The target is YgdB, with this sequence: MKAQGNSALGMVLIIMLTGGITLHASRDMLTQGMRGVADEQRFIQGFWQAQSALQWGLTLQWPEQPPLFCQQENQYGWQSCLQRTADDKGLLKGEDRTGEMALWRWVRVQGSTIHPLPQGWIDYCPLAASEQCF

Its binding site lies across several strands, flanked by loops and a short helix near the C-terminus.

The binder is an antibody Fv, numbered sequentially along each chain, and it starts as: VH: QVQLVQSGAEVKKPGASVKVSCKAFGYTFTSNLIHWVRQAPGQGLEWVGWIYPNLGYTRYAQKFQGRVTMTRDTSISTAYMELSRLRSDDTAVYYCARTPSLMSHRFDSWGQGTMVTVSS VL: DIQMTQSPSSVSASVGDRVTIACQASQYINMNVNWYQQRPGKAPQLLIYAADVLRSGVPSRFSGSGSGTDFTLTINSLQPEDFATYYCQQYLDMTATFGGGTKLEIK

Folding the sequences together gives this model.
Amino acid sequence: MKAQGNSALGMVLIIMLTGGITLHASRDMLTQGMRGVADEQRFIQGFWQAQSALQWGLTLQWPEQPPLFCQQENQYGWQSCLQRTADDKGLLKGEDRTGEMALWRWVRVQGSTIHPLPQGWIDYCPLAASEQCF
Amino acid sequence: QVQLVQSGAEVKKPGASVKVSCKAFGYTFTSNLIHWVRQAPGQGLEWVGWIYPNLGYTRYAQKFQGRVTMTRDTSISTAYMELSRLRSDDTAVYYCARTPSLMSHRFDSWGQGTMVTVSS
Amino acid sequence: DIQMTQSPSSVSASVGDRVTIACQASQYINMNVNWYQQRPGKAPQLLIYAADVLRSGVPSRFSGSGSGTDFTLTINSLQPEDFATYYCQQYLDMTATFGGGTKLEIK
Repeated sequence: MKAQGNSALGMVLIIMLTGGITLHASRDMLTQGMRGVADEQRFIQGFWQAQSALQWGLTLQWPEQPPLFCQQENQYGWQSCLQRTADDKGLLKGEDRTGEMALWRWVRVQGSTIHPLPQGWIDYCPLAASEQCF
Repeated sequence: QVQLVQSGAEVKKPGASVKVSCKAFGYTFTSNLIHWVRQAPGQGLEWVGWIYPNLGYTRYAQKFQGRVTMTRDTSISTAYMELSRLRSDDTAVYYCARTPSLMSHRFDSWGQGTMVTVSS
Repeated sequence: DIQMTQSPSSVSASVGDRVTIACQASQYINMNVNWYQQRPGKAPQLLIYAADVLRSGVPSRFSGSGSGTDFTLTINSLQPEDFATYYCQQYLDMTATFGGGTKLEIK
């Protein structure tokens, strides 16, 4: 199961099916099971929203200044930010409504429009040691 | 673990300027906004503005436009707020606070506050 | 600037009561509201963000609701440590504005 950009969701499903309750018995087994399901729902929803924010951001116009700019989707509240990193390249960030889940994607920048580069989404900040992710 | 440590109390005369510092620990200083919020004695919270330390961008509340300047020194992980032409009604505790995201503006960590007293 | 009108300005209540604090924005702000608790002599502390998300470690007796222009903070079964001042805060358009605050006092 190799999937560009969607491998984290596939791995969550595999973890849900295979990793199950059997490896970690505890005194609070019923409560932990209920928390585990709720946590996975929030995690999956957060990934869905962050992924949707990335796709939505690819459709937008982005001002050429400032080189870091953010937009919020009016209906669902998810957020997208563009950080221009070079003359023709940028880093697009998608966040869920709360800002707790984020995904990134490299883009080509042409004026106020952007186009995805072949790499898929990334679940960590890809910028170098200067830690310049927003 | 995240910690914001502010400079000590200041006493100033009307017409002077004050510069308050806020040193960040426990996270990557350039990644998050630093906001400044003040509170006059017995009064509510008042937002002053923010700085994005990575690029030096700022935004100020309209009330403070022309009197406030926010800067930073990334080599020592420190943000600064300077307020000029001080008046007695600028007497307040000045807080710095951090946000985790550019759009959320939730202040999840606060400095201890810096008392600035303006008196003749 | 977006104005936040917070009511009431003060509330007297007993331990065990339910308290509701309201905040109204001067324009549509979606769910871009945070709530803070401030104890005397201390910096404010975040309770709720994005209108209805409870910060980790905040007791479940706190809840937030609302969207658009009208928002509420509710405290169920008030505890002695909840007597403090509460502030709402908007964050639309990369600005921030606080409500005037609500002082919650023991009856």

Initially, the first two heavy-chain loops meet the target's helix and its Pro66 to Leu68 stretch, CDR-H3 lies over the strands, and the light chain reaches the target's Arg97 to Glu100 loop. All structures and binding outcomes here are computed predictions, not measurements.

## Variant 1: heavy-chain Met103Phe + light-chain Ala50Trp

Heavy-chain Met103, in CDR-H3, rests on target Cys70, Gln71, Gln72 and Gln79. Light-chain Ala50, in CDR-L2, touches target Thr98 and hydrogen-bonds through its backbone to Arg97. With both replacements, the binder's predicted hold is far weaker. No reliable pose emerges. Crowding is plausible, but neither ring can be blamed alone.

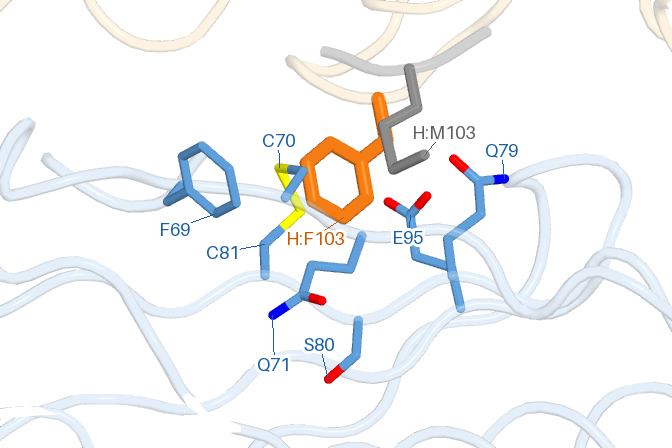
Heavy-chain Met103Phe overlaid on the earlier pose near target Cys70 and Gln79, with the old side chain gray, the new orange and target residues blue. Each close-up shows one of several predicted models, with close polar atoms joined by dashes; the text follows the consensus of the predictions, so the two can differ.

## Variant 2: heavy-chain Arg106Asn

Arg106, in CDR-H3, hydrogen-bonds to the backbone of target Thr98. Compared with the starting design, this variant's modelled binding is much worse. The complex cannot be placed with confidence. Asparagine probably lacks the reach or charge this position needs.

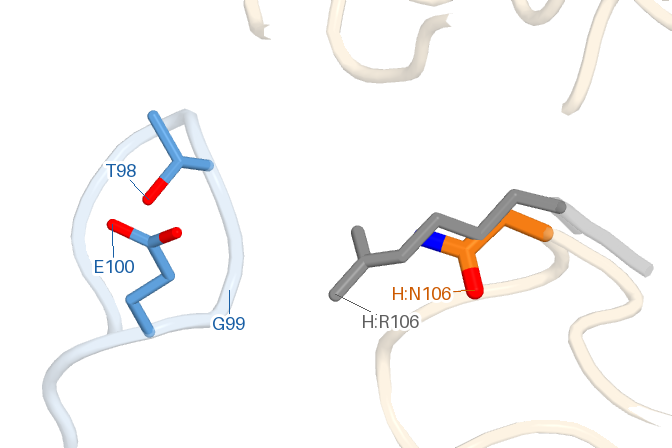
Heavy-chain Arg106Asn beside target Thr98, Gly99 and Glu100.

## Variant 3: heavy-chain Pro100Arg

Pro100, in CDR-H3, makes no lasting target contact. The replacement is predicted to be favorable, and the variant becomes the current lead. The arginine makes no lasting contact either, so the effect is probably indirect, through loop shape. Heavy-chain Arg106 trades its backbone bond for a salt bridge to target Glu100, heavy-chain Tyr52 bonds to target Gln83, and light-chain Met94 reaches target Cys70.

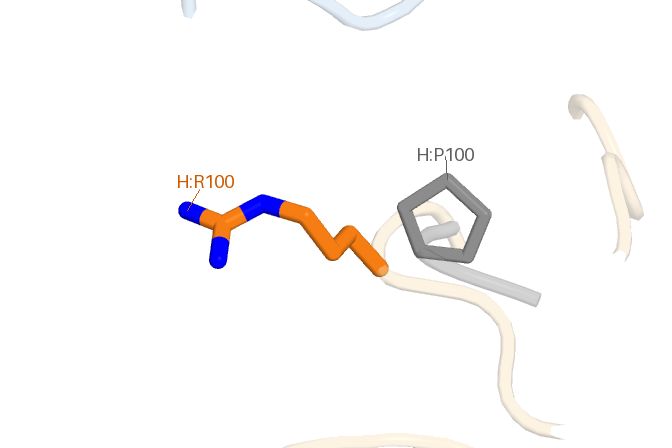
Heavy-chain Pro100Arg, with no target residue near enough to draw.

## Variant 4: heavy-chain Ser101Lys

Ser101, in CDR-H3, hydrogen-bonds to target Glu95. In predicted binding, lysine is a step backward from the current lead. It only grazes target Gly99, and heavy-chain Tyr52 loses its bond to target Gln83. Despite its complementary charge, lysine seems too long to replace the hydroxyl.

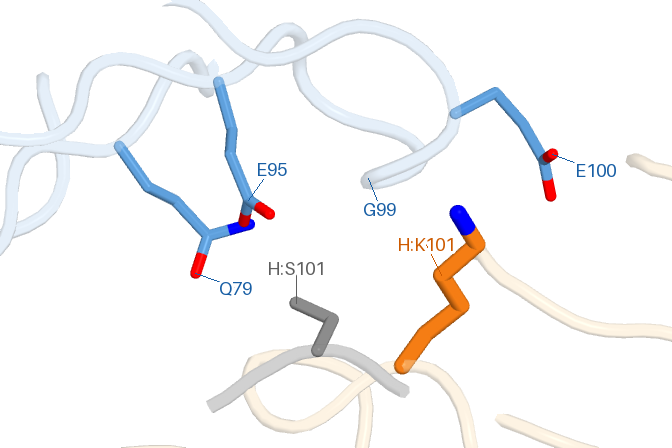
Heavy-chain Ser101Lys near target Glu95 and Gly99.

## Variant 5: heavy-chain Leu102Pro

Leu102, in CDR-H3, covers target Leu68, Cys70, Cys81 and Phe134. The variant's computed binding is about the same as that of the current lead, which stays. Proline touches only target Leu68 and Cys70, but heavy-chain Ser31 gains a bond to the backbone of target Cys133, which may compensate.

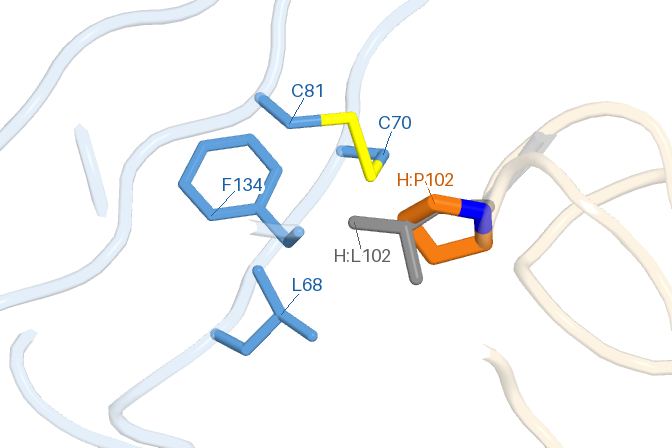
Heavy-chain Leu102Pro with target Leu68, Cys70, Cys81 and Phe134.

## Variant 6: heavy-chain Leu102Pro + Ser104Val

Leu102 covers that same hydrophobic patch, while its loop neighbor Ser104 just brushes target Gln79 and Thr98. Predicted affinity comes out ahead, and both replacements are carried forward. Proline sits on target Cys70, Cys81 and Phe134, valine presses against target Thr98, and heavy-chain Ser31 bonds to the target backbone at Ser130 and Cys133. Since proline alone is neutral, valine's nonpolar contact probably makes the difference, at least alongside proline.

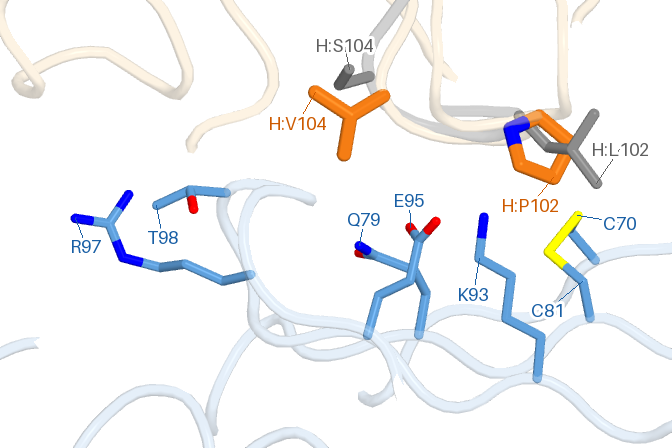
Heavy-chain Leu102Pro + Ser104Val near target Cys70, Cys81 and Thr98.

## Variant 7: light-chain Asp52Tyr

Asp52, in CDR-L2, forms a salt bridge with target Arg97. With tyrosine, the binder's hold is expected to be far weaker than the current lead's. There is no trustworthy pose to inspect, but losing the charge pair is the likely cause.

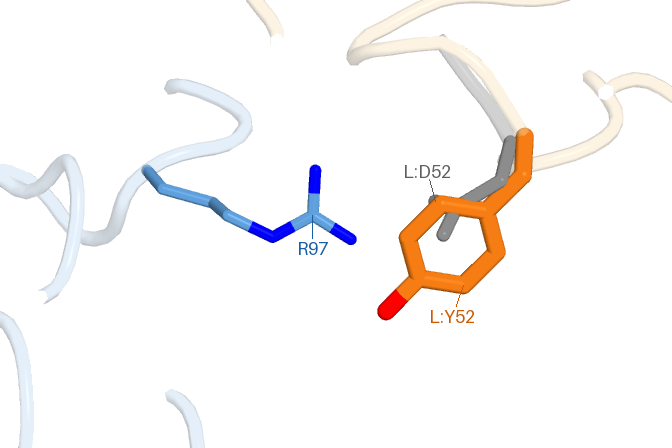
Light-chain Asp52Tyr overlaid on the earlier pose beside target Arg97.

## Variant 8: heavy-chain Ser31Val + light-chain Met94Ile

Ser31, in CDR-H1, bonds to the target backbone at Ser130 and Cys133, and Met94, in CDR-L3, lies against target Phe69 and Cys70. Modelled binding is judged much worse than the current lead's. Valine, lacking a hydroxyl, merely skims target Gln132 and Cys133, while isoleucine keeps no stable contact. Either loss could be responsible.

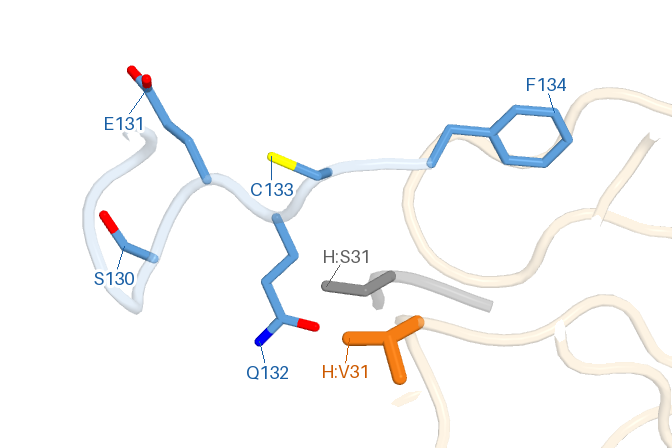
Heavy-chain Ser31Val near target Ser130, Gln132 and Cys133.

## Variant 9: heavy-chain Pro102Gly

Heavy-chain Pro102 sits on target Cys70, Cys81 and Phe134. The prediction for glycine is strongly unfavorable. It makes only glancing contact with target Glu95 and Phe134, and heavy-chain Tyr52 lets go of target Gln83. Leucine and proline both serve here, which suggests that the patch needs a nonpolar side chain to cover it.

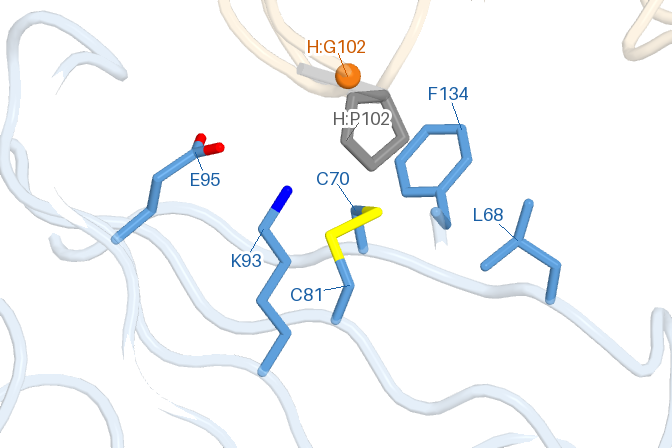
Heavy-chain Pro102Gly with target Cys70, Cys81, Glu95 and Phe134.

## Variant 10: heavy-chain Met103Pro

Heavy-chain Met103 now contacts target Cys70, Gln72 and Gln79. In computed binding, proline is a large step back from the current lead. It exchanges target Gln72 for Cys81, while heavy-chain Pro102 loses target Cys81 and heavy-chain Val104 loses target Thr98. A second consecutive proline may distort the loop.

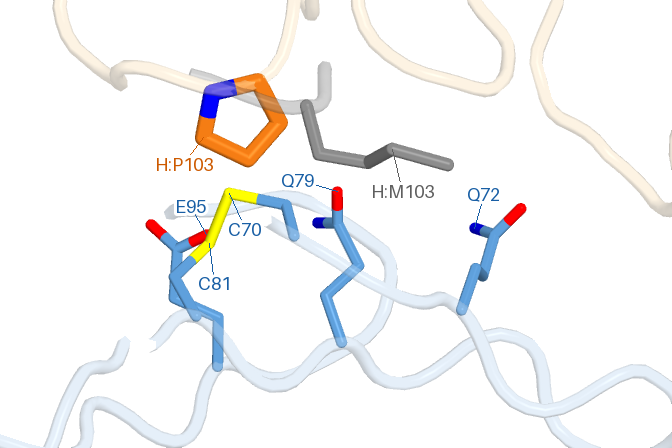
Heavy-chain Met103Pro among target Cys70, Gln72, Gln79 and Cys81.

## Variant 11: heavy-chain Tyr52Met + Met103His

Tyr52, in CDR-H2, touches target Leu68, Gln83 and Phe134 and hydrogen-bonds to Gln83. Heavy-chain Met103 lies on target Cys70, Gln72 and Gln79. Against the current lead, predicted binding is far inferior. The new methionine misses target Gln83. Histidine gains a bond to target Glu95, but heavy-chain Thr30 and Ser31 lose their bonds to the target backbone. The losses appear to outweigh the gain, though the replacements' effects cannot be separated.

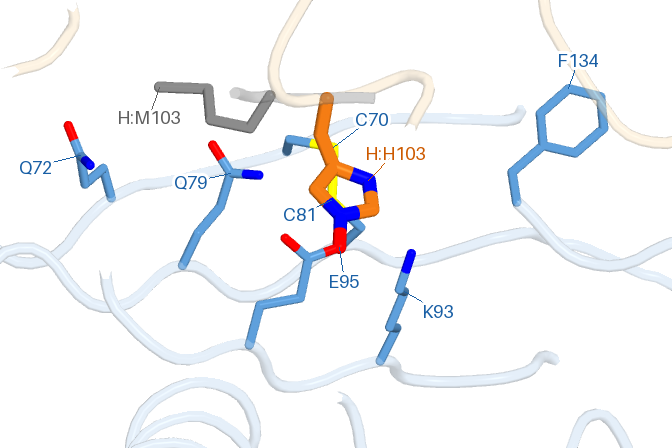
Heavy-chain Met103His near target Cys70, Gln79, Cys81 and Glu95.

## Variant 12: heavy-chain Arg106Lys

In the current lead, heavy-chain Arg106 bonds to the backbone of target Thr98 and pairs with target Glu100. The variant's modelled affinity comes out ahead, making it the current lead. Lysine keeps both interactions, while heavy-chain Tyr57 gains target Pro67 and light-chain Met94 gains target Leu68. Given the asparagine result, a long positive side chain seems important, but the contacts do not clearly explain lysine's advantage.

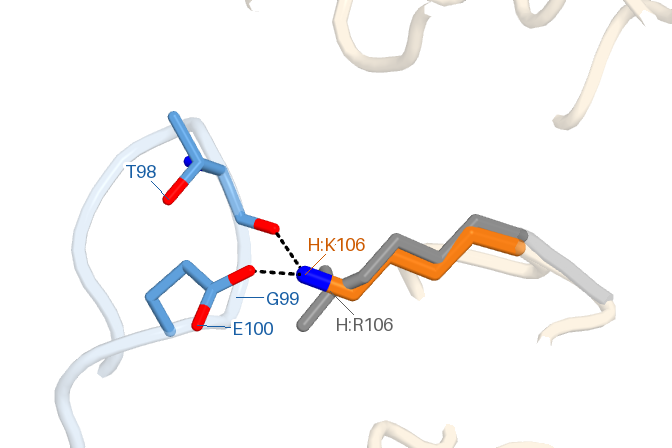
Heavy-chain Arg106Lys beside target Thr98, Gly99 and Glu100.

## Variant 13: heavy-chain Ser31Thr + Met103Pro

Heavy-chain Ser31 bonds to the target backbone at Ser130 and Cys133, and heavy-chain Met103 contacts target Cys70, Gln72 and Gln79. The variant's predicted hold is far weaker. Threonine touches target Cys133 without either bond, and heavy-chain Pro102 loses target Cys70 and Cys81, which the new proline contacts. That proline is harmful alone, so threonine's share is uncertain.

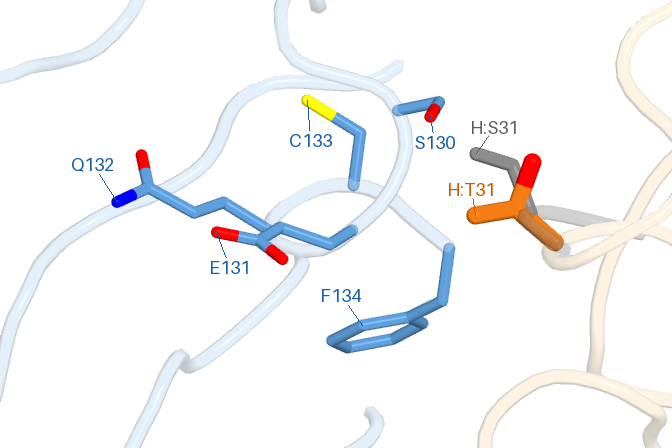
Heavy-chain Ser31Thr near target Ser130 and Cys133.

## Variant 14: heavy-chain Thr28His + Tyr57Asn

Thr28, in CDR-H1, leans on target Glu131, and Tyr57, in CDR-H2, on target Pro66 and Pro67. Computed binding is judged roughly equivalent, so the current lead stays. Histidine keeps target Glu131 and adds a bond to Ser130, while asparagine keeps only target Pro67. These positions may be tolerant, or the effects may cancel.

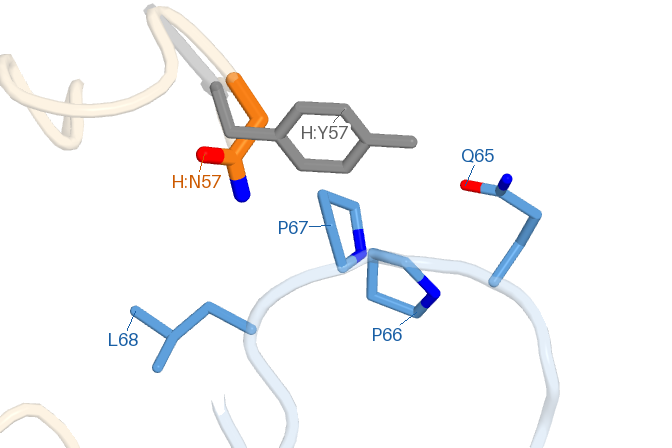
Heavy-chain Tyr57Asn beside target Pro66 and Pro67.

## Variant 15: light-chain Asp52Trp

Light-chain Asp52 still pairs with target Arg97. Tryptophan is predicted to be highly unfavorable. As with tyrosine, no dependable pose results, suggesting that a bulky neutral ring cannot substitute for the carboxylate.

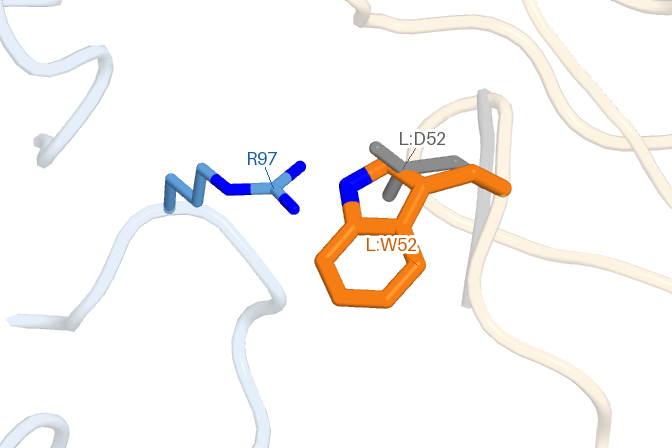
Light-chain Asp52Trp overlaid on the earlier pose beside target Arg97.

## Variant 16: heavy-chain Leu55Gln + light-chain Tyr91Trp

Leu55, in CDR-H2, rests against target Pro67 and Gln83, while Tyr91, in CDR-L3, hardly reaches target Arg97. In modelled binding, the pair falls far behind the current lead. Both new side chains make only faint contact, and heavy-chain Ser31 and Asn54 lose hydrogen bonds to the target. Lost nonpolar packing, added bulk or both could explain it.

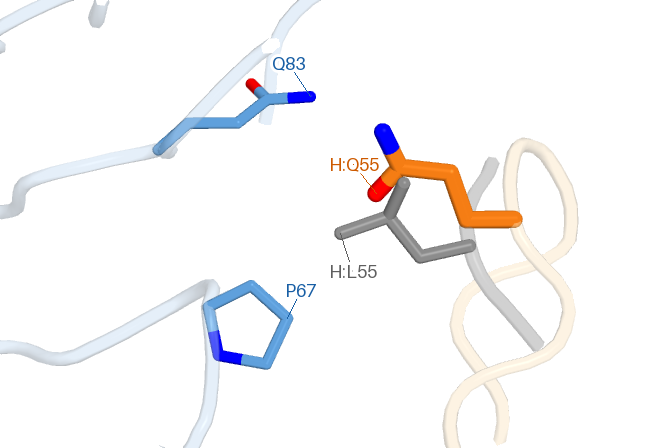
Heavy-chain Leu55Gln with target Pro67 and Gln83.

## Variant 17: heavy-chain Met103Ala

Heavy-chain Met103 spans target Cys70, Gln72 and Gln79. The variant's predicted binding is practically indistinguishable from that of the current lead, which is retained. Alanine still touches target Cys70 and Gln79, and heavy-chain Pro102 gains target Leu68. Methionine's length thus seems dispensable, and proline's penalty probably arises from its backbone constraints.

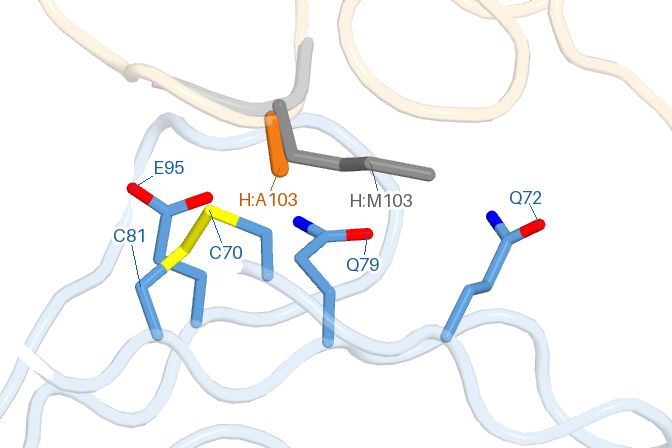
Heavy-chain Met103Ala near target Cys70, Gln72 and Gln79.

## What YgdB wants from a binder

The best design is variant 12, carrying heavy-chain Pro100Arg + Leu102Pro + Ser104Val + Arg106Lys, and it is predicted to bind far better than the start. Its sequence is: VH: QVQLVQSGAEVKKPGASVKVSCKAFGYTFTSNLIHWVRQAPGQGLEWVGWIYPNLGYTRYAQKFQGRVTMTRDTSISTAYMELSRLRSDDTAVYYCARTRSPMVHKFDSWGQGTMVTVSS VL: DIQMTQSPSSVSASVGDRVTIACQASQYINMNVNWYQQRPGKAPQLLIYAADVLRSGVPSRFSGSGSGTDFTLTINSLQPEDFATYYCQQYLDMTATFGGGTKLEIK

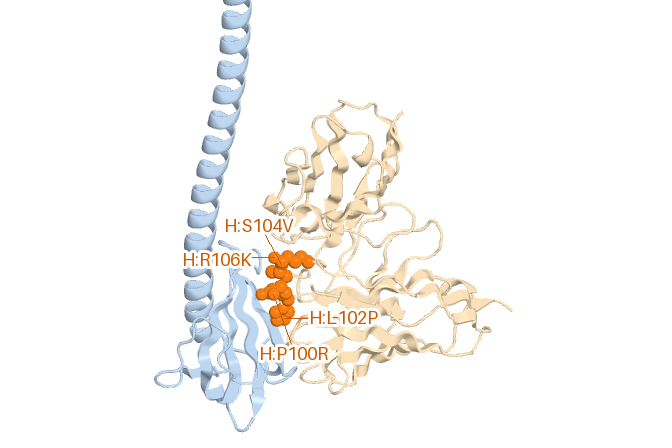
The final complex, with the target pale blue, the binder pale orange and side chains that differ from the start as orange spheres.

The predictions favor a CDR-H3 with arginine rather than proline at heavy-chain 100, a small hydrogen-bonding side chain at 101 for target Glu95, and nonpolar cover at 102 for target Cys70, Cys81 and Phe134. They also favor valine at heavy-chain 104 against target Thr98, alongside proline at heavy-chain 102, and a positive residue, preferably lysine, at heavy-chain 106 facing target Glu100. Heavy-chain 103 accepts methionine or alanine.

Elsewhere, they favor an acidic light-chain 52 opposite target Arg97. The hydroxyls of heavy-chain Ser31 and Tyr52 and the nonpolar side chains of heavy-chain Leu55 and light-chain Met94 also look worth keeping, although that evidence comes from paired replacements.

They disfavor aromatic rings at light-chain 52 and, in the heavy chain, lysine at 101, glycine at 102, proline at 103 and asparagine at 106.